# Side-chain swaps in a nanobody against a DUF5659 domain-containing protein

The starting design was a nanobody (VHH) modelled against a DUF5659 domain-containing protein from the Microgenomates group. It sat with CDR2 against a strand of the target and the target's N-terminal segment, while CDR1 and CDR3 reached a helix near the C-terminus. All structures and effects on binding described here were computed, so they are presumably reasonable guesses, but none was measured.

Target sequence, possibly one domain of the protein: MLQQNNTPLFTTKDLYISALCYAKGMKLERIEREGRVCWFVFVDKKRGEQLQQDFITKTVEVNAKDYSDALRTLKDLLFAHG

Starting nanobody: QVQLVETGGGLVQPGGSLRLSCTASGFTFGFFEMNWVRQAPGKGLEWLSLIGLEGVTTSYADSVKGRFTISRDNAKNTLYLQMNSLQPDDTAVYFCARSRHLGLHRGLSNLDHWGQGTQVTVSS

Predicted complex (target, then binder):
């Protein structure tokens, strides 16, 4: 059973929204696995919700290399090895 | 080389408290979920607790829930275990351990590196 302190967290299963959050400097707190679905959980719920809205409405800008690097990093973290 | 070094063990009376530290080196500490494990004399390994990447999310074994608190300071590459209300049954060598895969997997099967351990003895 997971416990958390009072820090508000932003949760999404969308890899591309997660990459935006990561590229914008948000901190990944955990990955939560439910069958084949992976949930990315970031610190700062309000910021994550705003970035998600801006992503959906196509009003957010991000450096292309930063975004590509974030995608690669998140995929690597999902399949991390020893 | 991945290294985990535990400190802070010692002798304490029943009802007492100790704080253990685990200093990590040789890997990016903030990319790994971290765990505490113990081994009592003559017993097998017992998984105790885990913590998420930024210290917000935790999980505990029932045997220590409410008495032990896991925390981390990523700027110092250090994991902590605050142990309160210690009892003789808590006597063990305590190990810091790194999770192989992200996902807050409880138990021993996801642990890929351990420290050498620190002895905690609870005795009147």
């Amino acid at each position: 059973m997971l416990q958390q302190n009072n820090t508000p967290l932003f949760t999404t299963k969308d890899l591309y929204i997660s990459a935006l959050c990561y590229a914008k400097g948000m901190k990944l707190e955990r990955i939560e696995r439910e069958g084949r679905v992976c949930w990315f959980v970031f610190v700062d719920k309000k910021r994550g919700e705003q970035l998600q809205q801006d992503f959906i409405t196509k009003t957010v800008e991000v450096n292309a290399k930063d975004y590509s690097d974030a995608l690669r990093t998140l995929k690597d973290l999902l399949f991390a090895h020893g | 080389q991945v290294q985990l070094v535990e400190t802070g063990g010692g002798l304490v009376q029943p009802g007492g408290s100790l704080r253990l530290s685990c200093t990590a080196s040789g890997f990016t500490f903030g990319f790994f979920e971290m765990n505490w494990v113990r081994q009592a004399p003559g017993k097998g390994l017992e998984w105790l607790s885990l913590i998420g990447l930024e210290g917000v999310t935790t999980s505990y074994a029932d045997s220590v829930k409410g008495r032990f608190t896991i925390s981390r300071d990523n700027a110092k590459n250090t994991l902590y275990l605050q142990m309160n209300s210690l009892q003789p049954d808590d006597t063990a060598v305590y190990f810091c351990a790194r999770s192989r895969h992200l996902g807050l997997h409880r138990g021993l099967s996801n642990l890929d590196h351990w420290g050498q351990g620190t002895q905690v003895t609870v005795s009147s």

Residues are numbered sequentially along each chain, without an antibody numbering scheme. Much of the starting interface gathered around target Glu29. In CDR2, Leu53 paired with it backbone to backbone, the backbone from Glu54 through Thr57 made further hydrogen bonds to it, and the Thr57 side chain bonded to it and to target Arg30. Binder Val56, Thr58, Ser59 and Tyr60 lay along the target's N-terminal segment. Phe31 of CDR1 and Leu102 of CDR3 met Leu77 on the target's helix, and Leu104 of CDR3 rested against target Leu2 and Arg30.

1. Modeling suggested that, upon V56A, the binder lost much of its affinity for the target. Val56 in CDR2 had nestled against target Thr7, Leu9 and Glu29, with its backbone bonded to target Asn5 and Glu29. The alanine variant could not be placed on the target with confidence. Alanine can make the same backbone bonds, so the likely problem was the loss of valine's branched, nonpolar bulk. The starting design was kept.

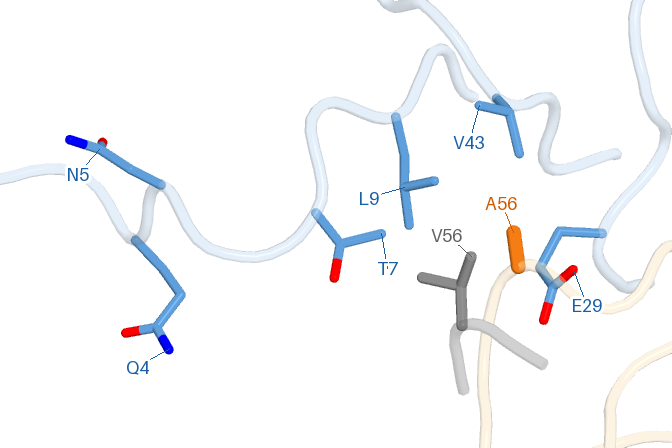
The V56A swap, with the old side chain in gray, the new one in orange and target residues, including Asn5, Thr7, Leu9 and Glu29, in blue. Dashes in these pictures mark polar contacts in a single prediction; a bond that most other predictions lack is treated as absent in the text.

2. The predicted effect of G55R+T57N was that binding got much weaker. Binder Gly55 had offered a backbone hydrogen bond to target Glu29, and binder Thr57 had bonded to target Glu29 and Arg30 while touching Leu2. No reliable binding arrangement emerged for the variant. Arginine may have strained a turn that relied on glycine's flexibility, or asparagine may have been a poor substitute for the threonine hydroxyl, but the effects could not be separated.

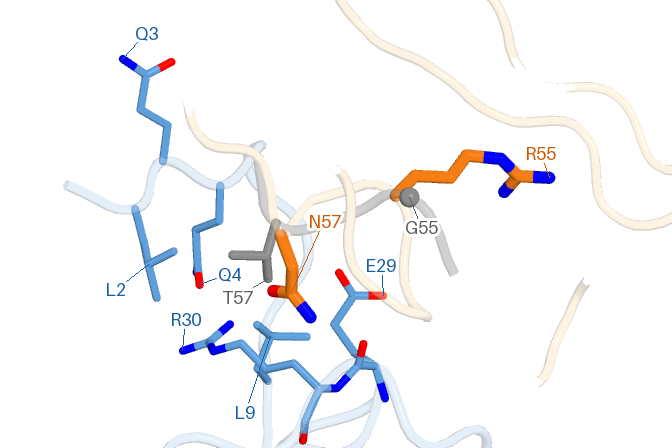
G55R+T57N overlaid on the earlier design's pose, near target Leu2, Leu9, Glu29 and Arg30.

3. When G52S was introduced into the starting design, predicted binding to the target was improved. Gly52 in CDR2 had only grazed target Glu29, whereas serine formed a hydrogen bond with it. A small hydroxyl group is a natural partner for a carboxylate, which plausibly explained the gain. Elsewhere, binder Phe31 and His101 picked up hydrogen bonds with target His81, while those from binder Gly55 to target Glu29 and from binder Leu102 to target Arg33 disappeared. This variant became the best design so far.

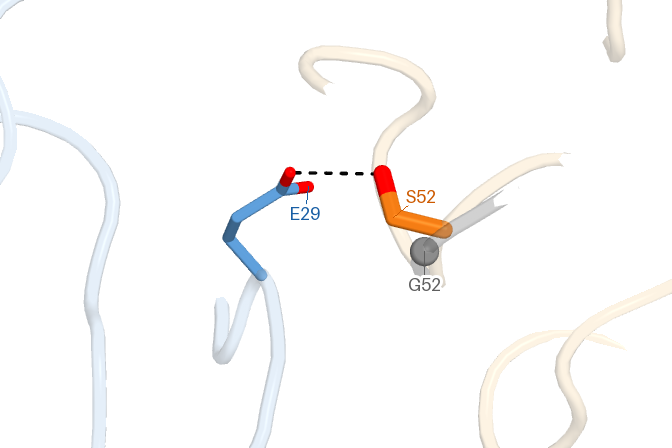
The G52S swap beside target Glu29.

4. With F31Y+T57E, the computed result was a large loss of binding. Phe31 in CDR1 had lain against Thr73 and Leu77 of the target's helix, and Thr57 in CDR2 had bonded to target Glu29 and Arg30. The variant found no convincing position on the target. Glutamate would bring a negative charge close to target Glu29, and tyrosine would add a hydroxyl to a largely nonpolar contact. This variant alone could not show which mattered.

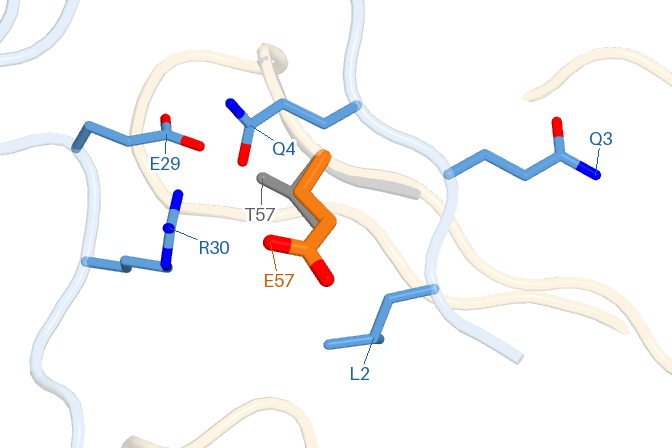
T57E, from the variant overlaid on the earlier design's pose, with target Leu2, Glu29 and Arg30.

5. Given L102F, binding was expected to improve. Leu102 in CDR3 had touched target Ile31 and His81, and phenylalanine kept these contacts while also reaching target Leu77. The larger, flat ring seemed better able to span the nonpolar surface between the target's strand and helix. Binder Phe31 also gained contact with target Tyr22, and binder Leu53 with target Arg30. The swap was carried forward alongside G52S.

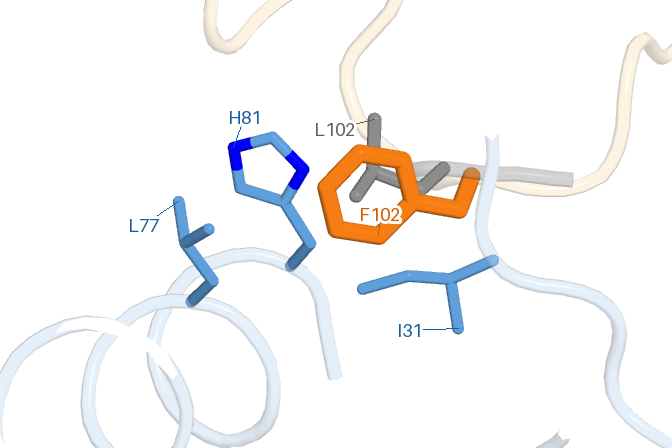
The L102F swap among target Ile31, Leu77 and His81.

6. In the T57S variant, modelled recognition of the target was far poorer. Serine preserved the contact with target Leu2 and the backbone bond to target Glu29, but the side-chain hydrogen bonds to Glu29 and Arg30 were gone. Since serine also carries a hydroxyl, that group alone was apparently not enough. Threonine's methyl branch probably held it in the orientation needed for bonding.

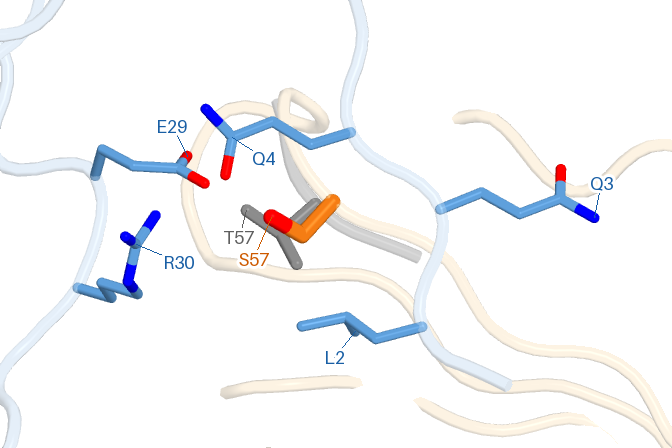
The T57S swap with target Leu2, Glu29 and Arg30.

7. Modeling suggested that S59L cost the binder a great deal of affinity. Ser59 in CDR2 had hydrogen-bonded to the backbone of target Met1 and touched Leu2, whereas leucine made no lasting contact. The backbone pairing of binder Val56 with target Asn5 was among the other losses. Removing the hydroxyl may therefore have loosened the hold on the target's N-terminal segment well beyond the swapped position.

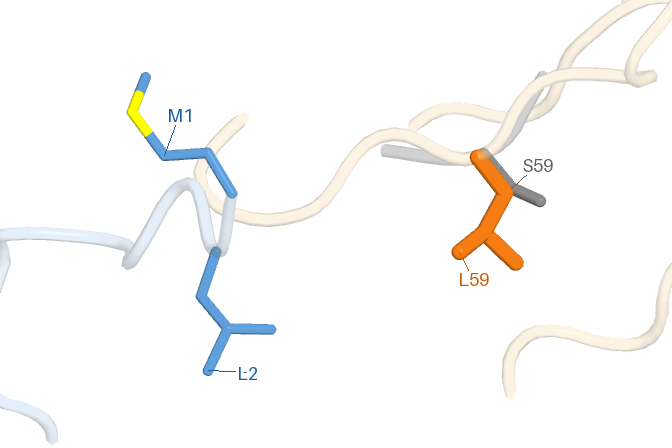
The S59L swap next to target Met1 and Leu2.

8. The expected effect of F102M was much weaker binding. The binder's phenylalanine had bridged target Ile31, Leu77 and His81, but methionine touched only Ile31 and left the helix behind. Although methionine is hydrophobic, its slim, flexible chain presumably could not replace the broad face of a ring.

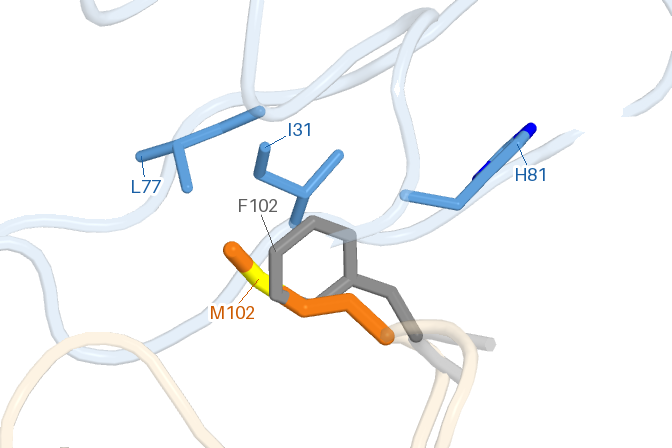
The F102M swap with target Ile31, Leu77 and His81.

9. When T57E was introduced alone into the best design so far, predicted binding was severely weakened. Threonine's hydrogen bonds to target Glu29 and Arg30 gave way to a complex too uncertain to interpret. Glutamate might in principle pair with Arg30, but it is longer than threonine, lacks its hydroxyl and would likely repel Glu29. This swap could thus have been enough to account for variant 4, leaving the effect of F31Y unknown.

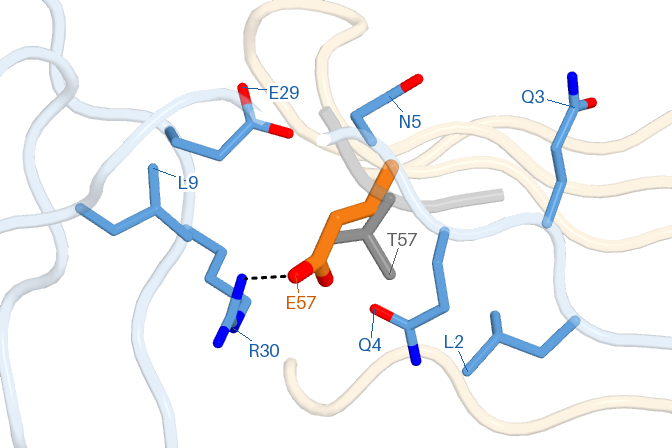
The T57E swap amid target Leu2, Gln3, Leu9, Glu29 and Arg30.

10. With L53H, the modelled result was a steep loss of binding. Leu53 in CDR2 had lain across target Leu28, Glu29 and Arg30 while pairing with the backbone of Glu29. The histidine variant had no dependable placement. A rigid, more polar ring probably fitted this surface poorly and may have disturbed the backbone pairing as well.

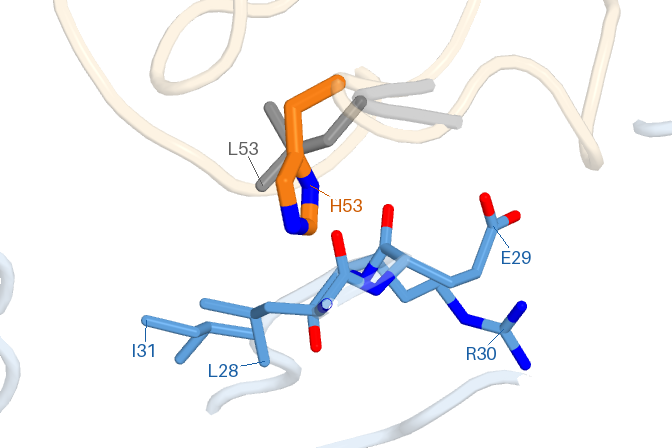
L53H overlaid on the earlier design's pose, beside target Leu28, Glu29, Arg30 and Ile31.

11. Given E54Q+H105R, the prediction was for improved binding. Gln54 in CDR2 kept glutamate's contacts with target Lys27, Glu29 and Val43 and added a hydrogen bond to the backbone of target Leu28. In CDR3, His105 had made no consistent contact, and Arg105 only brushed target Gly82. Binder Val56 lost its backbone bond to target Glu29. Glutamine supplies a hydrogen-bond donor and removes a negative charge near Glu29, an appealing explanation, but neither swap was tested alone. Both were carried forward with G52S and L102F.

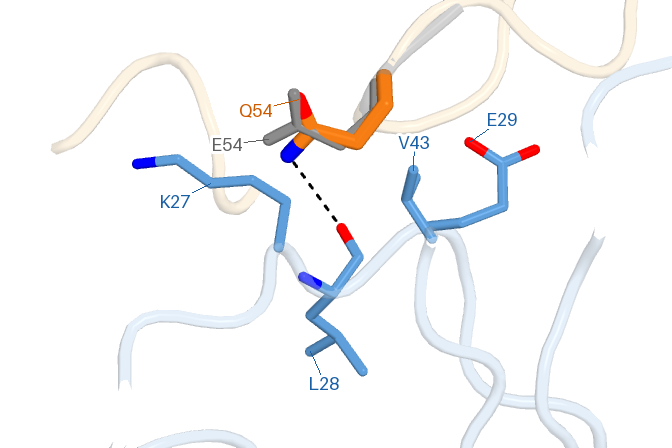
The E54Q swap with target Lys27, Leu28, Glu29 and Val43.

12. In the G103I variant, recognition of the target was predicted to be poorer. Gly103 in CDR3 had been just within reach of target Ile31, yet the larger isoleucine found no stable contact. In CDR2, Leu53 and Thr57 lost backbone hydrogen bonds to target Glu29, and Leu53 came away from target Arg30. Added bulk in CDR3 may have shifted how the whole binder sat.

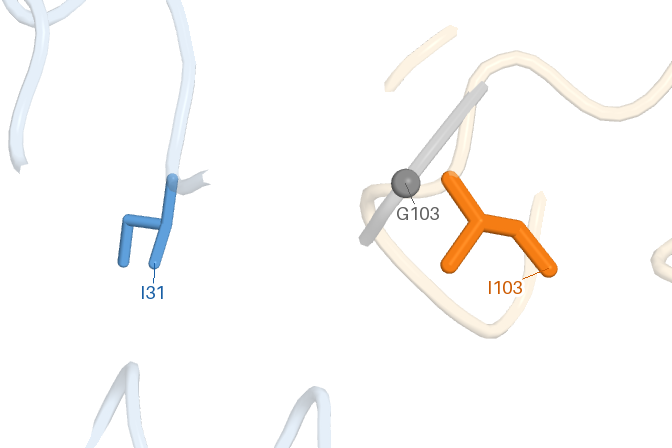
The G103I swap near target Ile31.

13. Modeling suggested that, upon G103L, the binder lost affinity. Leucine likewise turned glycine's glancing touch on target Ile31 into no persistent contact. Binder Leu53 again parted from target Arg30, and binder Thr57 lost its backbone and side-chain bonds to target Glu29. The similar outcomes for differently branched side chains suggested that this position needed glycine's small size or backbone freedom.

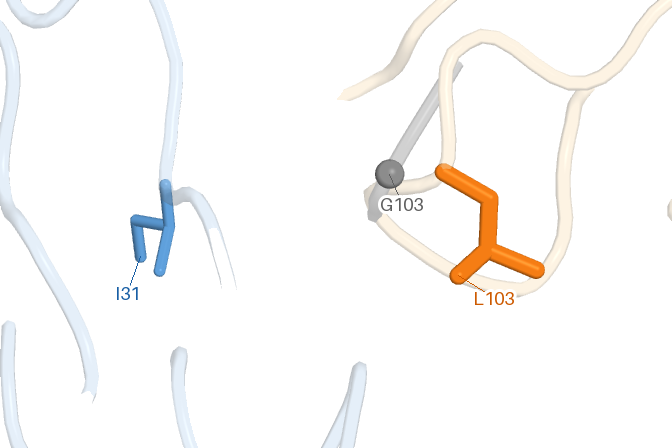
The G103L swap near target Ile31.

14. The computed effect of Q54D+F102L was that binding got far weaker. Binder Gln54 had contacted target Lys27, Leu28, Glu29 and Val43, and binder Phe102 had linked the target's strand and helix. The variant gave no trustworthy complex to compare. Aspartate is shorter than glutamine, lacks its donor group and would return a negative charge to the neighbourhood of target Glu29, while leucine reversed an earlier gain. Either could have contributed.

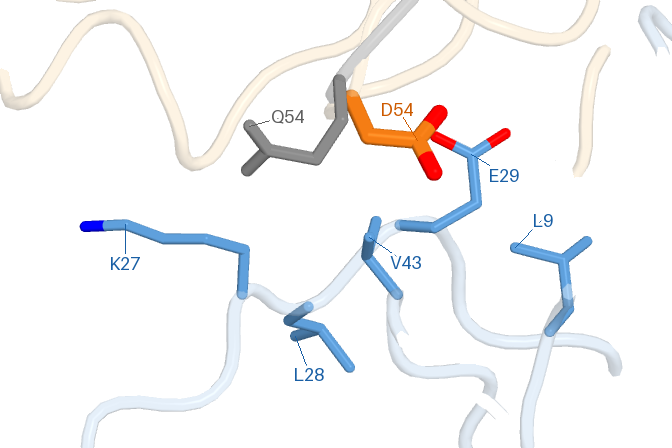
Q54D, from the variant overlaid on the earlier design's pose, with target Lys27, Leu28, Glu29 and Val43.

15. When L104V was introduced into the best design so far, modelled binding was greatly weakened. Valine in CDR3 still touched target Leu2, as leucine had. Nearby, binder His101 stopped packing against target His81, and binder Arg100 gained a backbone hydrogen bond to it. The shorter side chain may have repositioned CDR3, but these modest changes did not explain the size of the loss.

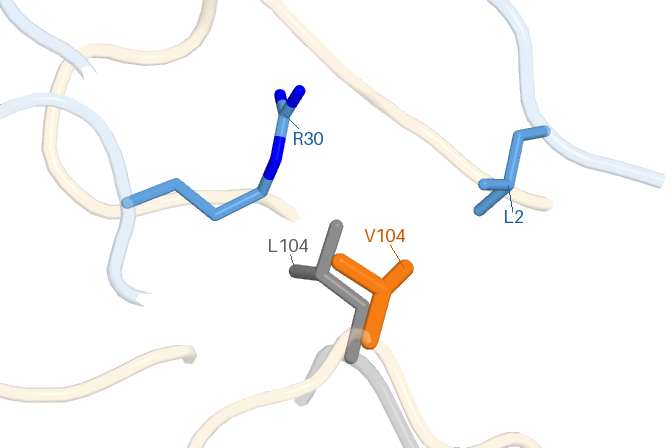
The L104V swap with target Leu2 and Arg30.

16. With F102T, the predicted result was a large drop in binding. Threonine formed a hydrogen bond to the backbone of target Ile31 and still touched His81, but gave up the ring's packing against target Ile31 and Leu77. The new polar bond apparently could not make up for the lost nonpolar contact.

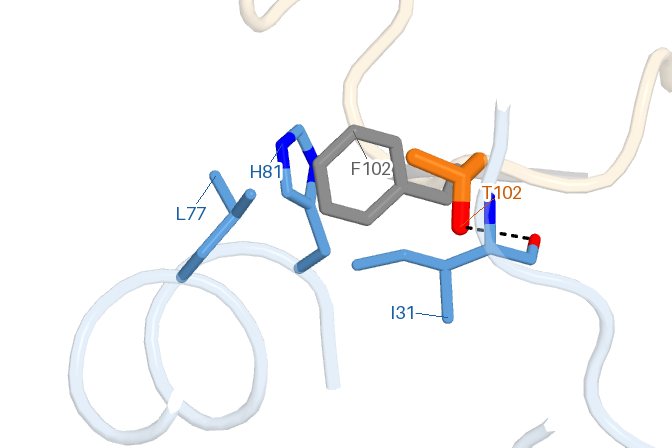
The F102T swap among target Ile31, Leu77 and His81.

17. Given R100K+F102L, binding was expected to be diminished. Binder position 100 only skimmed target His81, whether it held arginine or lysine. Leu102 reached target Ile31, Leu77 and His81 just as phenylalanine had, though presumably with less surface. Among other shifts, binder Leu53 lost contact with target Arg30 and binder Ser59 its packing against target Leu2, while binder Val56 regained its bond to target Glu29. The contacts did not single out either swap.

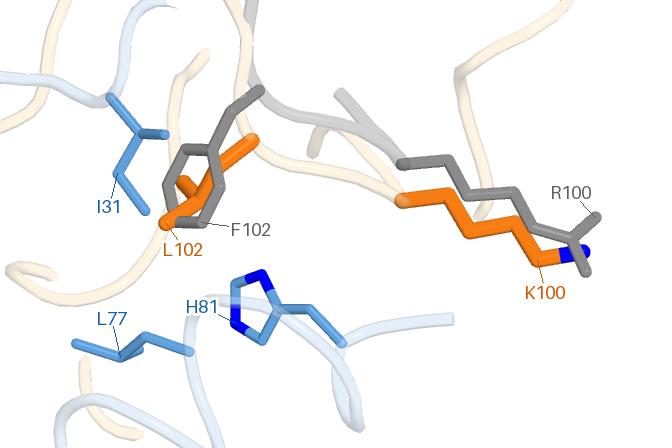
The R100K+F102L swaps with target Ile31, Leu77 and His81.

18. In the F102L variant, computed recognition of the target was poorer. Leucine touched target Ile31 and Leu77 and made a backbone bond to target Arg33, but lost His81. The contacts that had arrived with phenylalanine, binder Phe31 on target Tyr22 and binder Leu53 on target Arg30, also went. This swap alone could therefore account for variant 17, and the much larger predicted loss in variant 14 suggested that Q54D had done additional harm.

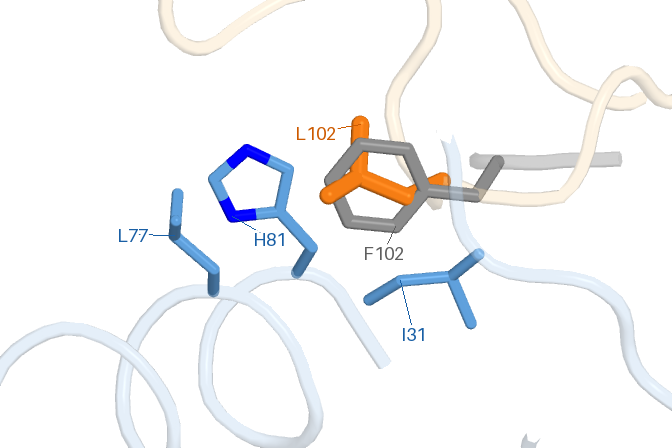
The F102L swap beside target Ile31, Leu77 and His81.

19. Modeling suggested that, upon F32Y, the binder retained about the same affinity. Either ring at this CDR1 position rested against target His81, and the added hydroxyl found no evident partner on the target. Backbone hydrogen bonds appeared from binder Phe31 to target His81 and from binder Val56 to target Glu29, without a clear benefit. The swap was not carried forward.

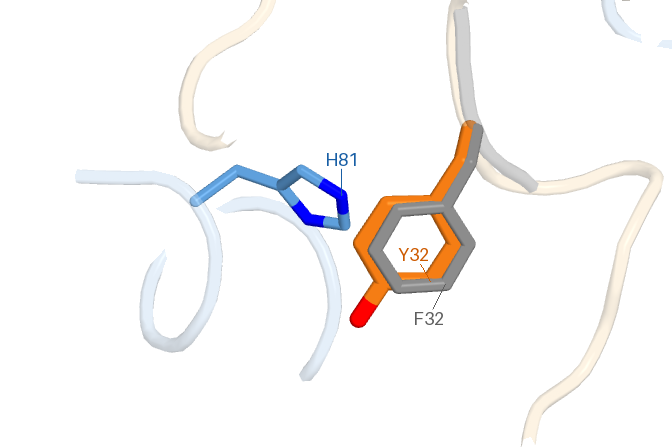
The F32Y swap next to target His81.

The best design overall was variant 11, which carried G52S+E54Q+L102F+H105R. It was predicted to bind far better than the starting design, and its interface was modelled with confidence.

Final nanobody: QVQLVETGGGLVQPGGSLRLSCTASGFTFGFFEMNWVRQAPGKGLEWLSLISLQGVTTSYADSVKGRFTISRDNAKNTLYLQMNSLQPDDTAVYFCARSRHFGLRRGLSNLDHWGQGTQVTVSS

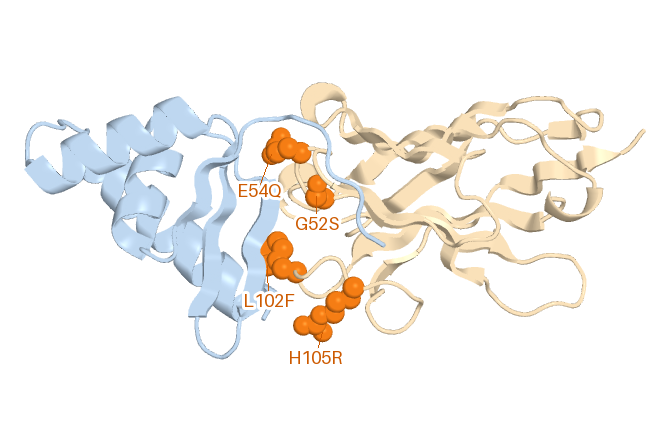
The whole final complex, with the target in pale blue, the binder in pale orange and the side chains that differ from the start as orange spheres.

Taken together, the predictions favored a binder whose CDR2 surrounded target Glu29 with backbone hydrogen bonds and uncharged polar side chains. That meant serine at binder position 52, threonine specifically at 57, and probably glutamine at 54, although its benefit was seen only together with Arg105. Binder Leu53 and Val56 supplied branched, nonpolar packing around this network, and the hydroxyl of Ser59 held the target's N-terminus. On the target's helix, the predictions favored aromatic contact, above all from binder Phe102 spanning target Ile31, Leu77 and His81. Binder Phe31 lay alongside it, and either phenylalanine or tyrosine served at 32. CDR3 also did best with glycine at 103 and with leucine at 104 against target Leu2.

The predictions argued against acidic side chains near target Glu29, at binder position 57 and probably 54, and against trimming Val56, Thr57 or Leu104, even conservatively. They also disfavored histidine at 53, bulky aliphatic residues at 59 or 103, and smaller or more flexible replacements for the ring at 102.